# Self-Test: Binder Mutations against Antitermination Protein Q

The target is antitermination protein Q from Alcaligenaceae; the sequence shown may be one domain of it.

Target sequence: MIDPDFERRLENWGAYYRRDAGGAVSSPTAEVCELLAVAHGRQIRDGYREVSAKPEIDESDAETIEWCWCRAAYRMDAKLRALLKAHYVHASDMRFTCRVLQIRFRSYEPMRADAVEQFQRVVALAECMGDNCAKTI

Starting binder sequence: SDKEEELIELKEDLEFVRRMRKKLKAEKEELESSEENSEHDQRIIKEIEMILEYLDNDERQLEKEIAEFQ

Predicted complex (target, then binder):
């Protein structure tokens, strides 16, 4: 079962990094090519992406989530990591995502839940380590 | 049965892949016929070509799996 508080953080992450319709250079094809690269474990990107700066978005938290996602390659299956970006950031069509990631359509929801649970542990670890470093002040 | 449901799902996936390939080919042709010929359009065309190659491979794999059921 997906923790709803954590899922809201992922939704915030997606809203921040998702390009507005017609306003960005990013294209659906570029997003698909990114997913293919991520699924094959070839990509860890630093933040060169354009962002949405809307007042209701927690920008700092979105940046924290993106940082963790970029580093998650060492702790998560490549397909599960790609599925997070496809679902929460690109908001890609579910069936199309399944074909790009070579997963069965009926596996989408269980795999998404698994990806969220694993990523929640990644984020929790990163925040715990960050808290320890910050305490020296 | 579980086998029959799997075959139906594979056929639905195959039909979906074929529709997406047709759509992407049409988008590529539209960009190629554009007089603008921008660097941005050329990048999108190359991205579509990469995706079509992948989907072509996926289509062939799905056809193989379906044939093994029949």
């Amino acid at each position: 079962m997906i923790d709803p508080d954590f899922e809201r953080r992922l939704e915030n992450w997606g809203a921040y990094y998702r390009r507005d319709a017609g306003g960005a250079v990013s294209s659906p094809t570029a997003e698909v090519c990114e997913l293919l690269a991520v699924a094959h474990g070839r990509q860890i990107r630093d933040g060169y992406r354009e962002v949405s700066a809307k007042p209701e978005i927690d920008e700092s938290d979105a940046e924290t989530i993106e940082w963790c996602w970029c580093r998650a390659a060492y702790r998560m299956d490549a397909k599960l990591r790609a599925l997070l970006k496809a679902h929460y950031v690109h908001a890609s069509d579910m069936r199309f995502t399944c074909r790009v990631l070579q997963i069965r359509f009926r596996s989408y929801e269980p795999m998404r839940a698994d990806a969220v649970e694993q990523f929640q542990r990644v984020v929790a670890l990163a925040e715990c380590m960050g808290d320890n470093c910050a305490k020296t002040i | 049965s579980d086998k029959e449901e799997e075959l139906i799902e594979l056929k639905e996936d195959l039909e979906f892949v074929r529709r997406m390939r047709k759509k992407l080919k049409a988008e590529k042709e539209e960009l190629e016929s554009s007089e603008e010929n921008s660097e941005h359009d050329q990048r999108i065309i190359k991205e579509i070509e990469m995706i079509l190659e992948y989907l072509d491979n996926d289509e062939r794999q799905l056809e193989k799996e379906i044939a093994e059921f029949q």

Every structure and every outcome here is computed by a prediction model; no assay has measured any of it.

## Isoleucine for Leu10, valine for Phe16, methionine for Ile48

Problem: A mutant of the starting design carries isoleucine in place of Leu10, valine in place of Phe16 and methionine in place of Ile48. On the binder's first helix, Leu10 packs against the target's Arg104, and Phe16 against its Arg95, Phe96 and Arg99. On the second helix, Ile48 leans on the target's Thr29. How does the mutant fare?

Solution: It is predicted to bind far more weakly, so the starting design remains the running best. The model finds no reliable placement, leaving no new contacts to read. Valine's loss of aromatic surface at position 16 may contribute, but the three mutations cannot be separated.

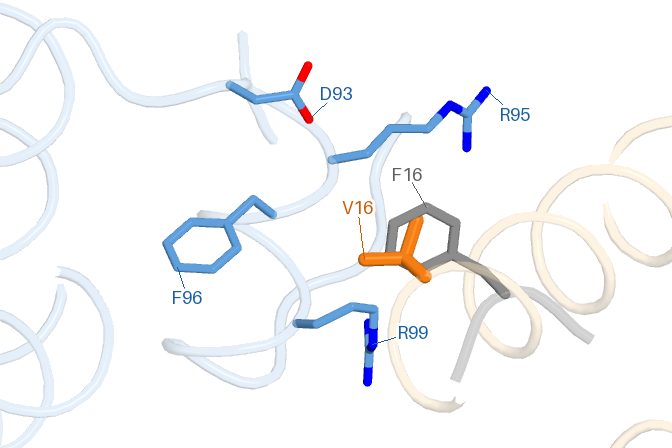
Valine in place of Phe16, with the old side chain in gray, the new one in orange and the target's Asp93, Arg95, Phe96 and Arg99 in blue. The close-ups each come from a single predicted structure, whose polar contacts are dashed; the text goes by what most predictions agree on, which may be fewer bonds.

## Asparagine for Glu47

Problem: Asparagine stands in place of Glu47, on the second helix. The glutamate's side chain hydrogen-bonds to the target's Thr29 and to the backbone of Ala30, and it also packs against Cys33. Does asparagine serve as well?

Solution: This mutant is a poorer predicted binder, and the running best is unchanged. Its pose is too uncertain to show what asparagine touches. Asparagine is shorter and uncharged, so it probably cannot replace all that glutamate does here.

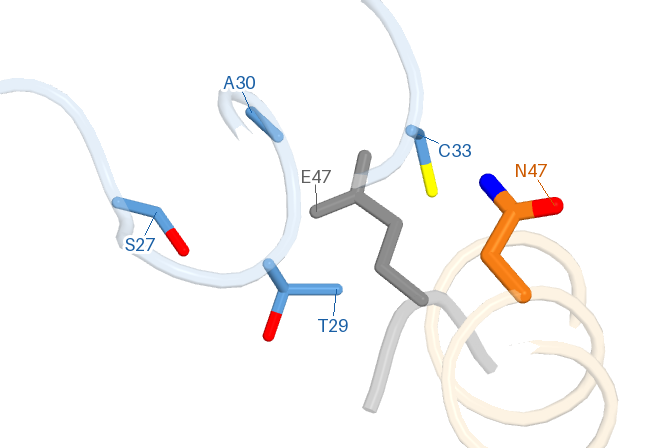
Asparagine in place of Glu47, near the target's Ser27, Thr29, Ala30 and Cys33.

## Threonine for Glu65

Problem: Near the end of the second helix, Glu65 forms a salt bridge with Arg104, in a target loop. What follows from threonine in place of Glu65?

Solution: The mutation is predicted to destabilize the complex, and the running best stays put. No dependable pose emerges. Threonine has no charge to offer Arg104, which is the likely reason.

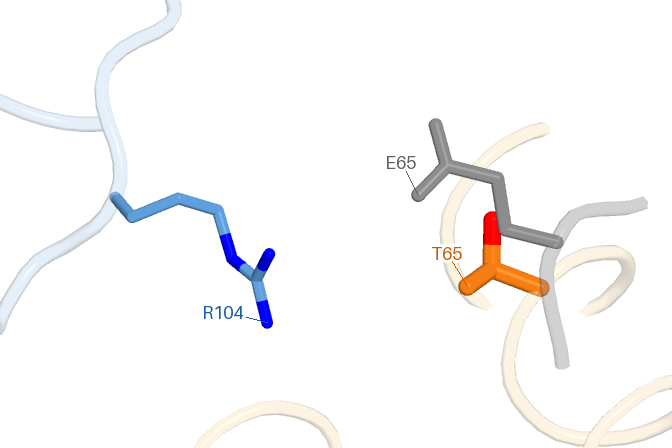
Threonine in place of Glu65, near the target's Arg104.

## Glutamine for Glu27, threonine for Ile44, phenylalanine for Tyr54

Problem: This mutant combines glutamine in place of Glu27, threonine in place of Ile44 and phenylalanine in place of Tyr54. Glu27 has no steady contact and Ile44 only grazes the target's Thr29. Tyr54 packs on Leu36, Val100 and Gln102 and hydrogen-bonds to the backbone of Val100. What is the combined effect?

Solution: The trio is predicted to stabilize the complex, and all three mutations carry forward in the new running best. Phe54 packs on the target's Arg99 and Val100, without the tyrosine's hydrogen bond. Gln27 grazes Ala39, and Thr44 has no steady contact. Elsewhere, Ile51 now meets Leu35 and Leu55 meets Phe96. Phenylalanine may suit this largely greasy site, though no single mutation can claim the gain.

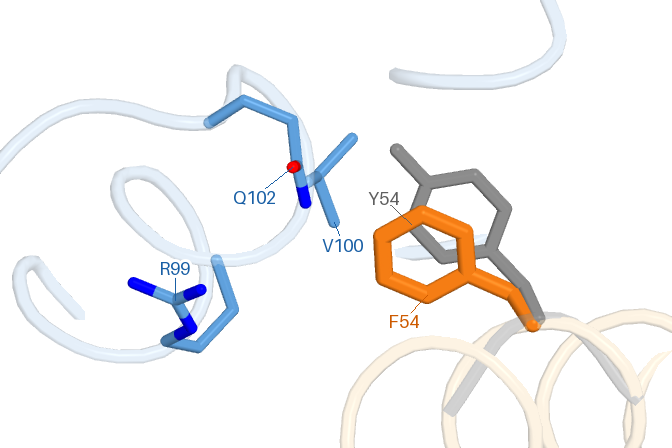
Phenylalanine in place of Tyr54, near the target's Arg99, Val100 and Gln102.

## Asparagine for Glu6, tryptophan for Phe54, lysine for Leu62

Problem: Asparagine in place of Glu6, tryptophan in place of Phe54 and lysine in place of Leu62 enter together. In the running best, Glu6 pairs by charge with the target's Arg104, Phe54 packs on Arg99 and Val100, and Leu62 packs on Arg99. Is this a better set?

Solution: It is a much poorer predicted binder, and the running best holds. The model cannot settle on a pose. Lysine would bring positive charge towards Arg99 while asparagine removes negative charge near Arg104, a plausible but unseparated cause.

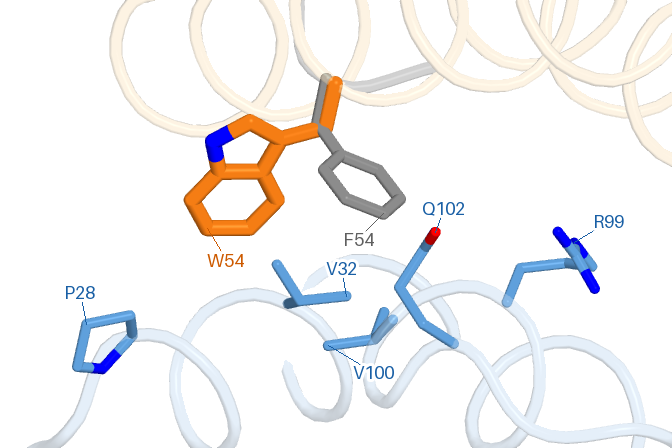
Tryptophan in place of Phe54, near the target's Pro28, Val32, Arg99, Val100 and Gln102.

## Aspartate for Glu5, alanine for Glu9, valine for Gln27

Problem: Three first-helix mutations arrive at once: aspartate in place of Glu5, alanine in place of Glu9 and valine in place of Gln27. Glu5 forms a salt bridge with the target's Arg106; Glu9 does so with Arg104 and Arg106, and packs on the latter. Gln27 just brushes Ala39. How does binding respond?

Solution: The mutant is predicted to diminish binding severely, so nothing carries forward. Its contacts cannot be read with confidence. Alanine's lack of charge beside two arginines is a likely factor, though the set does not isolate it.

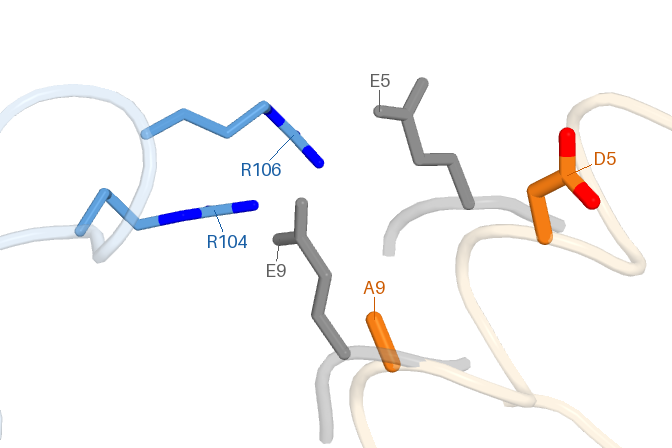
Alanine in place of Glu9 and aspartate in place of Glu5, near the target's Arg104 and Arg106.

## Aspartate for Glu12, aspartate for Glu47, glycine for Asp58

Problem: Here aspartate replaces both Glu12 and Glu47, and glycine stands in place of Asp58. Glu12 forms a salt bridge with the target's Arg95, and Glu47 packs on Leu35. Asp58 has a salt bridge with Arg99 and a hydrogen bond to Gln102. Can the smaller residues keep the complex together?

Solution: They are predicted to destabilize it greatly, and the running best remains. No trustworthy pose is available. Glycine leaves no side chain to pair with Arg99, which may be part of the problem; the shared blame cannot be divided.

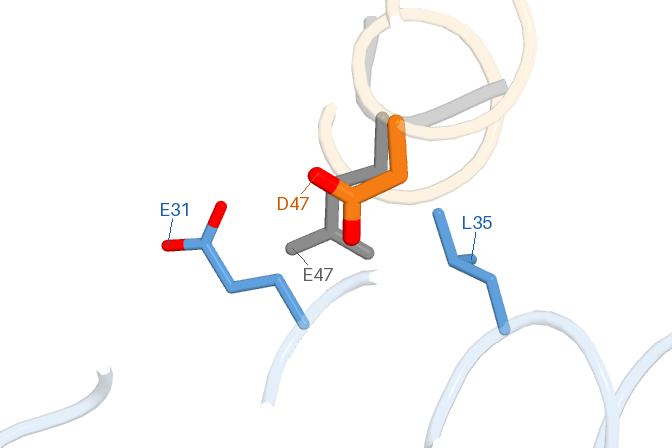
Aspartate in place of Glu47, near the target's Glu31 and Leu35.

## Threonine for Val17

Problem: Val17, on the first helix, packs against the target's Arg99. Does threonine in place of Val17 matter?

Solution: Predicted binding is essentially unchanged, and the running best keeps its valine. Thr17 only skims Arg99. The two side chains are similar in size, which may be why the swap is tolerated.

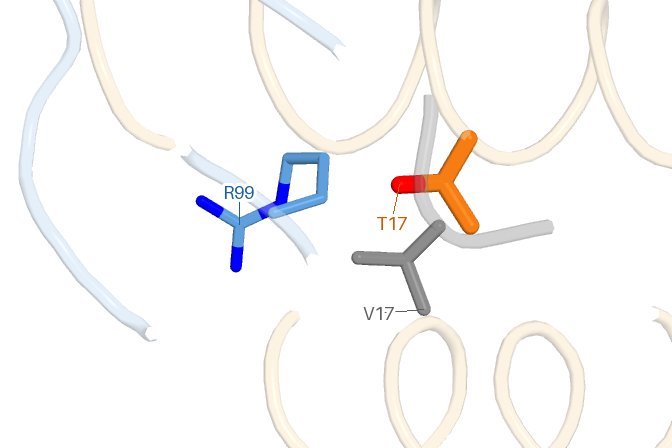
Threonine in place of Val17, near the target's Arg99.

## Alanine for Phe16

Problem: In the running best, Phe16 packs on the target's Arg95, Phe96 and Arg99. What does alanine in place of Phe16 do on its own?

Solution: This mutant is predicted to bind more weakly, and Phe16 stays. Ala16 still packs on Arg95 but no longer on Phe96 or Arg99; the pose shifts, and Ile51 loses Leu35. The small side chain probably gives up too much greasy surface.

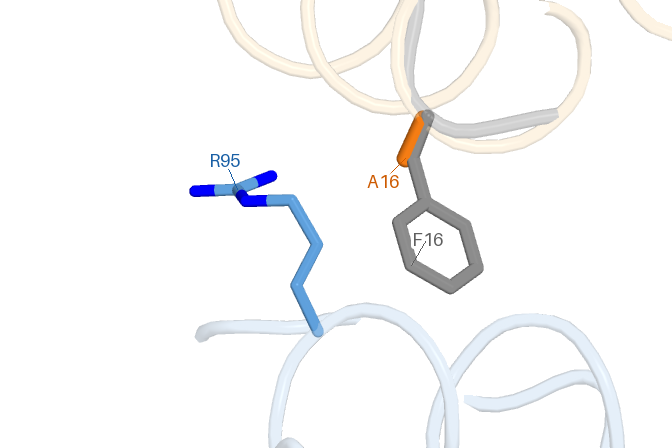
Alanine in place of Phe16, near the target's Arg95.

## Alanine for Glu5, lysine for Glu47, lysine for Leu55

Problem: The next mutant has alanine in place of Glu5, lysine in place of Glu47 and lysine in place of Leu55. Glu5 forms a salt bridge with the target's Arg106, Glu47 packs on Leu35, and Leu55 packs on Phe96. Does added positive charge help?

Solution: The combination is a far poorer predicted binder, leaving the running best as it was. The pose is unresolved. A likely reason is that the mutations strip negative charge and add positive charge against an arginine-rich surface.

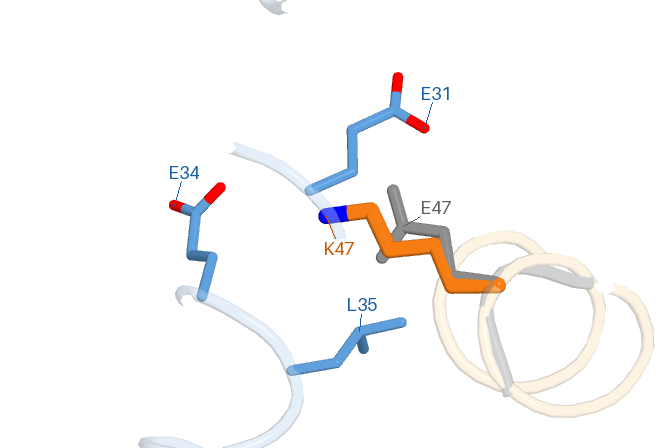
Lysine in place of Glu47, near the target's Glu31, Glu34 and Leu35.

## Threonine for Met50

Problem: Met50, on the second helix, makes only slight contact with the target's Glu31. What happens with threonine in place of Met50?

Solution: The mutation is predicted to boost binding and joins the running best. Thr50 itself just grazes Leu35. Elsewhere, Lys23 gains a salt bridge with Asp46, Leu24 packs on Ile44, and Gln27's side chain hydrogen-bonds to the backbone of Gln43, while Leu55 leaves Phe96. The benefit seems indirect, and the contacts do not show how threonine brings it about.

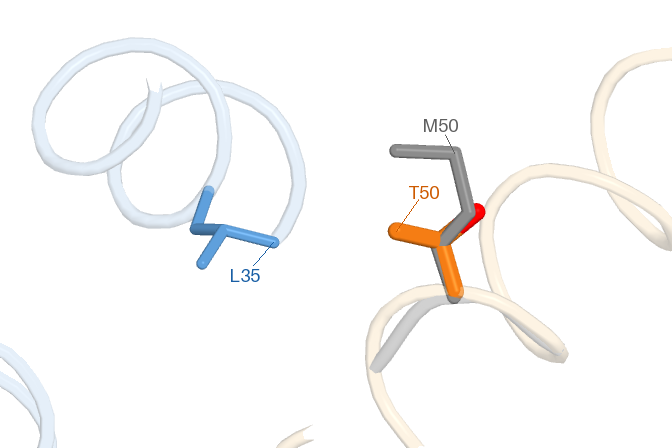
Threonine in place of Met50, near the target's Leu35.

## Aspartate for Glu5, serine for Lys23, proline for Ile51

Problem: Aspartate in place of Glu5, serine in place of Lys23 and proline in place of Ile51 are tried together. Glu5 now only grazes the target's Arg106, Lys23 forms a salt bridge with Asp46, and Ile51 packs on Val38, Ile44 and Phe96. Does the interface survive?

Solution: The mutant is predicted to bind far more weakly, and none of it is kept. Asp5 and Ser23 have no steady contact. The pose shifts: Pro51 packs on Val32, Cys33 and Leu36, and Gln61 hydrogen-bonds to Gln102, but Leu24 and Gln27 lose their loop contacts. Proline commonly disrupts helices, so it is a natural suspect, though not an isolated one.

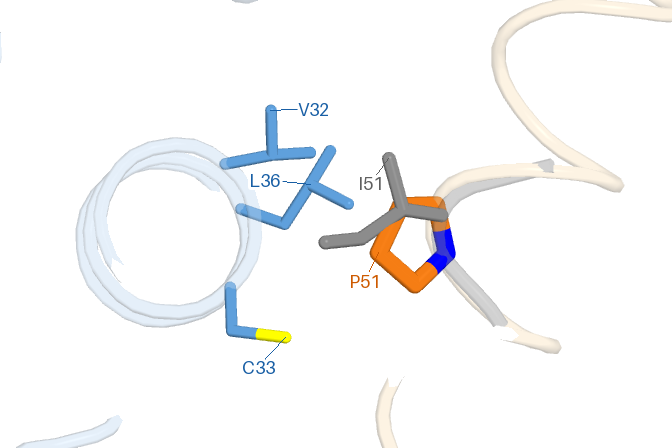
Proline in place of Ile51, near the target's Val32, Cys33 and Leu36.

## Glutamate for Phe54

Problem: Phe54 packs on the target's Arg99 and Val100. Might glutamate in place of Phe54 do better, with an arginine so close?

Solution: It is predicted to destabilize the complex badly, and phenylalanine stays in the running best. No confident contacts can be assigned. Any attraction to Arg99 apparently fails to repay the loss of a greasy aromatic ring.

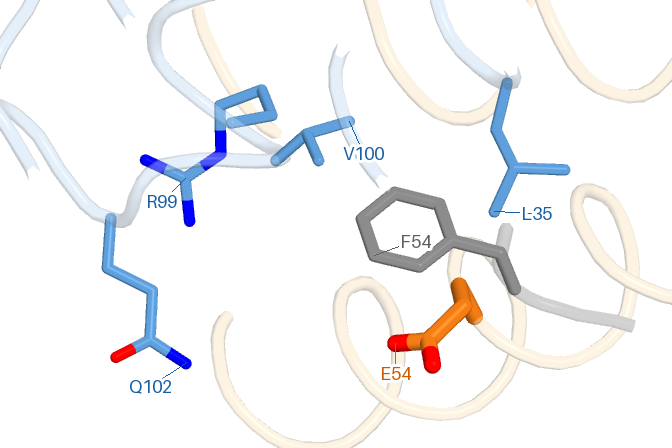
Glutamate in place of Phe54, near the target's Leu35, Arg99, Val100 and Gln102.

## Phenylalanine for Leu10, aspartate for Glu47, valine for Ile51

Problem: This mutant has phenylalanine in place of Leu10, aspartate in place of Glu47 and valine in place of Ile51. Leu10 skims the target's Arg104, Glu47 packs on Val38, and Ile51 packs on Val38, Ile44 and Phe96. What is the result?

Solution: It is a much poorer predicted binder, and the running best is retained. Phe10 still only skims Arg104. In a shifted pose, Asp47 packs on Cys33 and forms a salt bridge with Arg45, while Val51 packs on Val32. Glu6 and Glu9 gain contact with Arg104, and Ile48 with Thr29, but Lys23, Leu24 and Gln27 lose Asp46, Ile44 and Gln43. Those losses may outweigh the gains; no one mutation can be singled out.

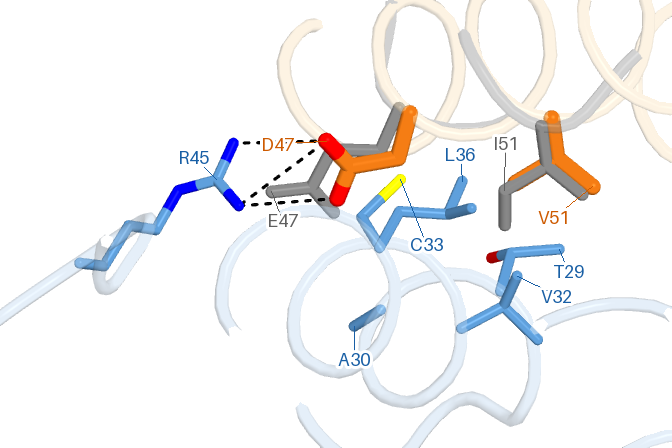
Valine in place of Ile51 and aspartate in place of Glu47, near the target's Thr29, Ala30, Val32, Cys33, Leu36 and Arg45.

## Glutamate for Asp2, asparagine for Lys23, asparagine for His40

Problem: Glutamate in place of Asp2 joins asparagine in place of both Lys23 and His40. Asp2 and His40 have no steady contact, whereas Lys23 forms a salt bridge with the target's Asp46. Does the exchange pay?

Solution: The set is predicted to bind more tightly, and all three mutations enter the running best. Asn23 packs on Arg45 and hydrogen-bonds to Asp46; Asn40 hydrogen-bonds to Arg42; Glu2 still touches nothing steadily. Met20 also reaches Asp46, Gln27 packs on Arg45, and Arg43 packs on Arg42. Neutral asparagine may sit more easily than lysine beside Arg45, but the credit is shared.

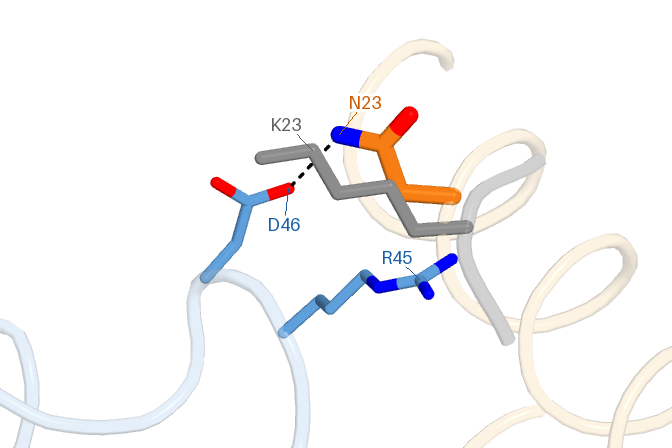
Asparagine in place of Lys23, near the target's Arg45 and Asp46.

## Aspartate for Glu12

Problem: Glu12 barely meets the target's Arg95 in the running best. Does aspartate in place of Glu12, one carbon shorter with the same charge, make a difference?

Solution: The mutant is predicted to diminish binding greatly, and Glu12 is kept. Asp12 also barely meets Arg95, so its own contact does not explain the result. The pose shifts: Glu6 pairs with Arg104 and Glu47 reaches Thr29, but Asp13 loses Arg104, Met20 loses Asp46 and Asn23 loses Arg45. Side-chain length seems to matter here, by a route the contacts leave unclear.

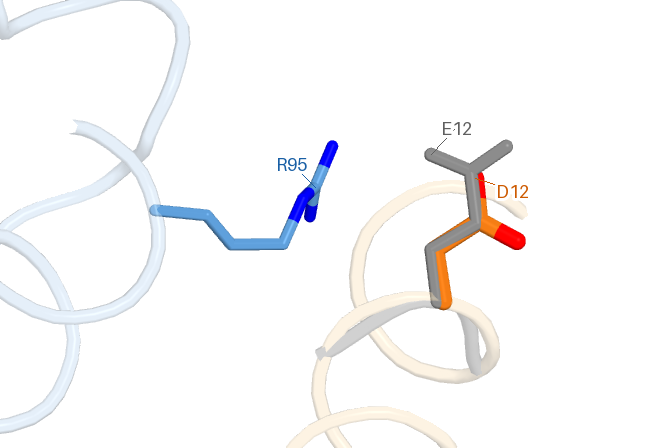
Aspartate in place of Glu12, near the target's Arg95.

## Methionine for Glu9

Problem: Glu9 packs on the target's Arg106 and forms a salt bridge with it. Can methionine in place of Glu9 substitute?

Solution: It is predicted to bind far more weakly, and the running best keeps Glu9. The pose is not dependable. Methionine can offer bulk but no negative charge to Arg106, the probable reason.

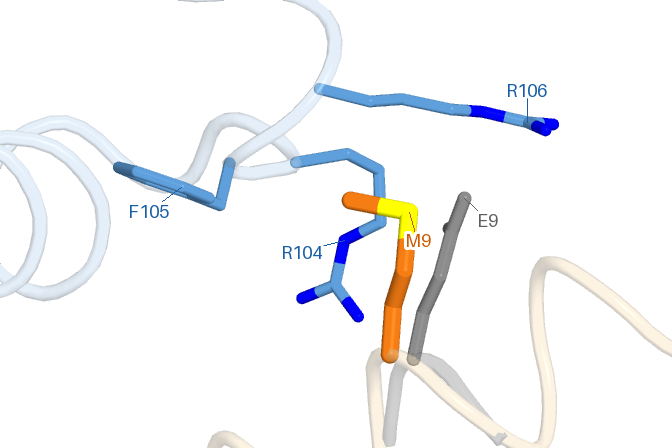
Methionine in place of Glu9, near the target's Arg104, Phe105 and Arg106.

## Tryptophan for Glu12, histidine for Leu24, tyrosine for Phe54

Problem: Tryptophan in place of Glu12, histidine in place of Leu24 and tyrosine in place of Phe54 form one mutant. Glu12 grazes the target's Arg95, Leu24 packs on Ile44, and Phe54 packs on Leu35, Arg99 and Val100. How does it compare?

Solution: It is a far poorer predicted binder, and the running best stands. The model offers no firm pose. Swapping greasy Leu24 for polar histidine may cost the contact with Ile44, but the mutations are not separable.

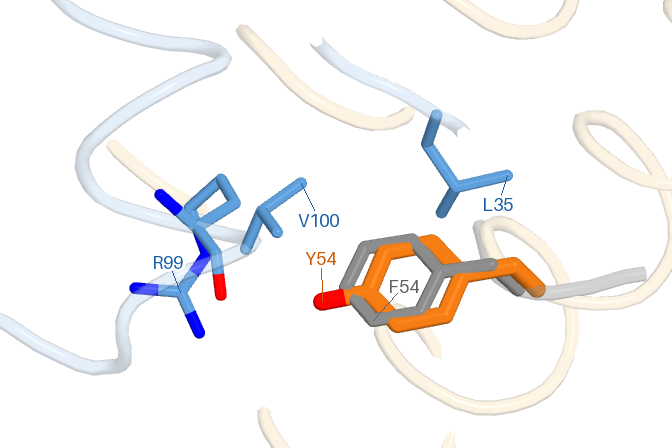
Tyrosine in place of Phe54, near the target's Leu35, Arg99 and Val100.

## The overall best design

The overall best is the mutant that brought in Glu2, Asn23 and Asn40, on top of Gln27, Thr44, Phe54 and Thr50. It is predicted to bind far more tightly than the starting design.

Final binder sequence: SEKEEELIELKEDLEFVRRMRKNLKAQKEELESSEENSENDQRTIKEIETILEFLDNDERQLEKEIAEFQ

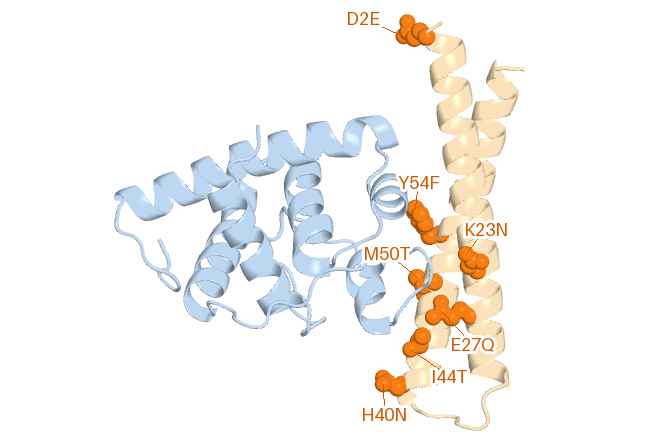
The whole final complex, with the target in pale blue, the binder in pale orange and the side chains that differ from the start as orange spheres.

## What this target wants from a binder

The predictions favor negative charge facing the target's arginines. Glu9 is the clearest case: methionine alone fails badly there. Glu5 and Asp58 also pair with arginines in the final model, but their replacements were tested only in company. Asp13 pairs with several arginines and was never varied. Glu65 mattered in the starting design, although it makes no listed contact in the final one. At position 12, glutamate is favored over aspartate for reasons the contacts do not settle.

Between these charges, the target's Phe96, Leu35 and Val100 favor greasy side chains. Phe16 outperforms alanine, and Phe54 strongly outperforms glutamate. Ile51 and Leu62 appear to belong to the same surface, with less certainty because their mutations came in groups. Val17 tolerates threonine.

Around the target's loop from Gln43 to Asp46, polar Asn23 and Gln27 accompany greasy Leu24 in the best model. Glu47 is worth keeping, since asparagine is poorer in the starting design and every grouped replacement fares worse. Thr50 helps despite touching little.

What the predictions advise avoiding is loss of charge at Glu9, a charged residue at Phe54, and a trimmed side chain at Phe16 or Glu12. Added lysines and a proline in the helix appear only in failing groups, so they deserve caution rather than a firm verdict.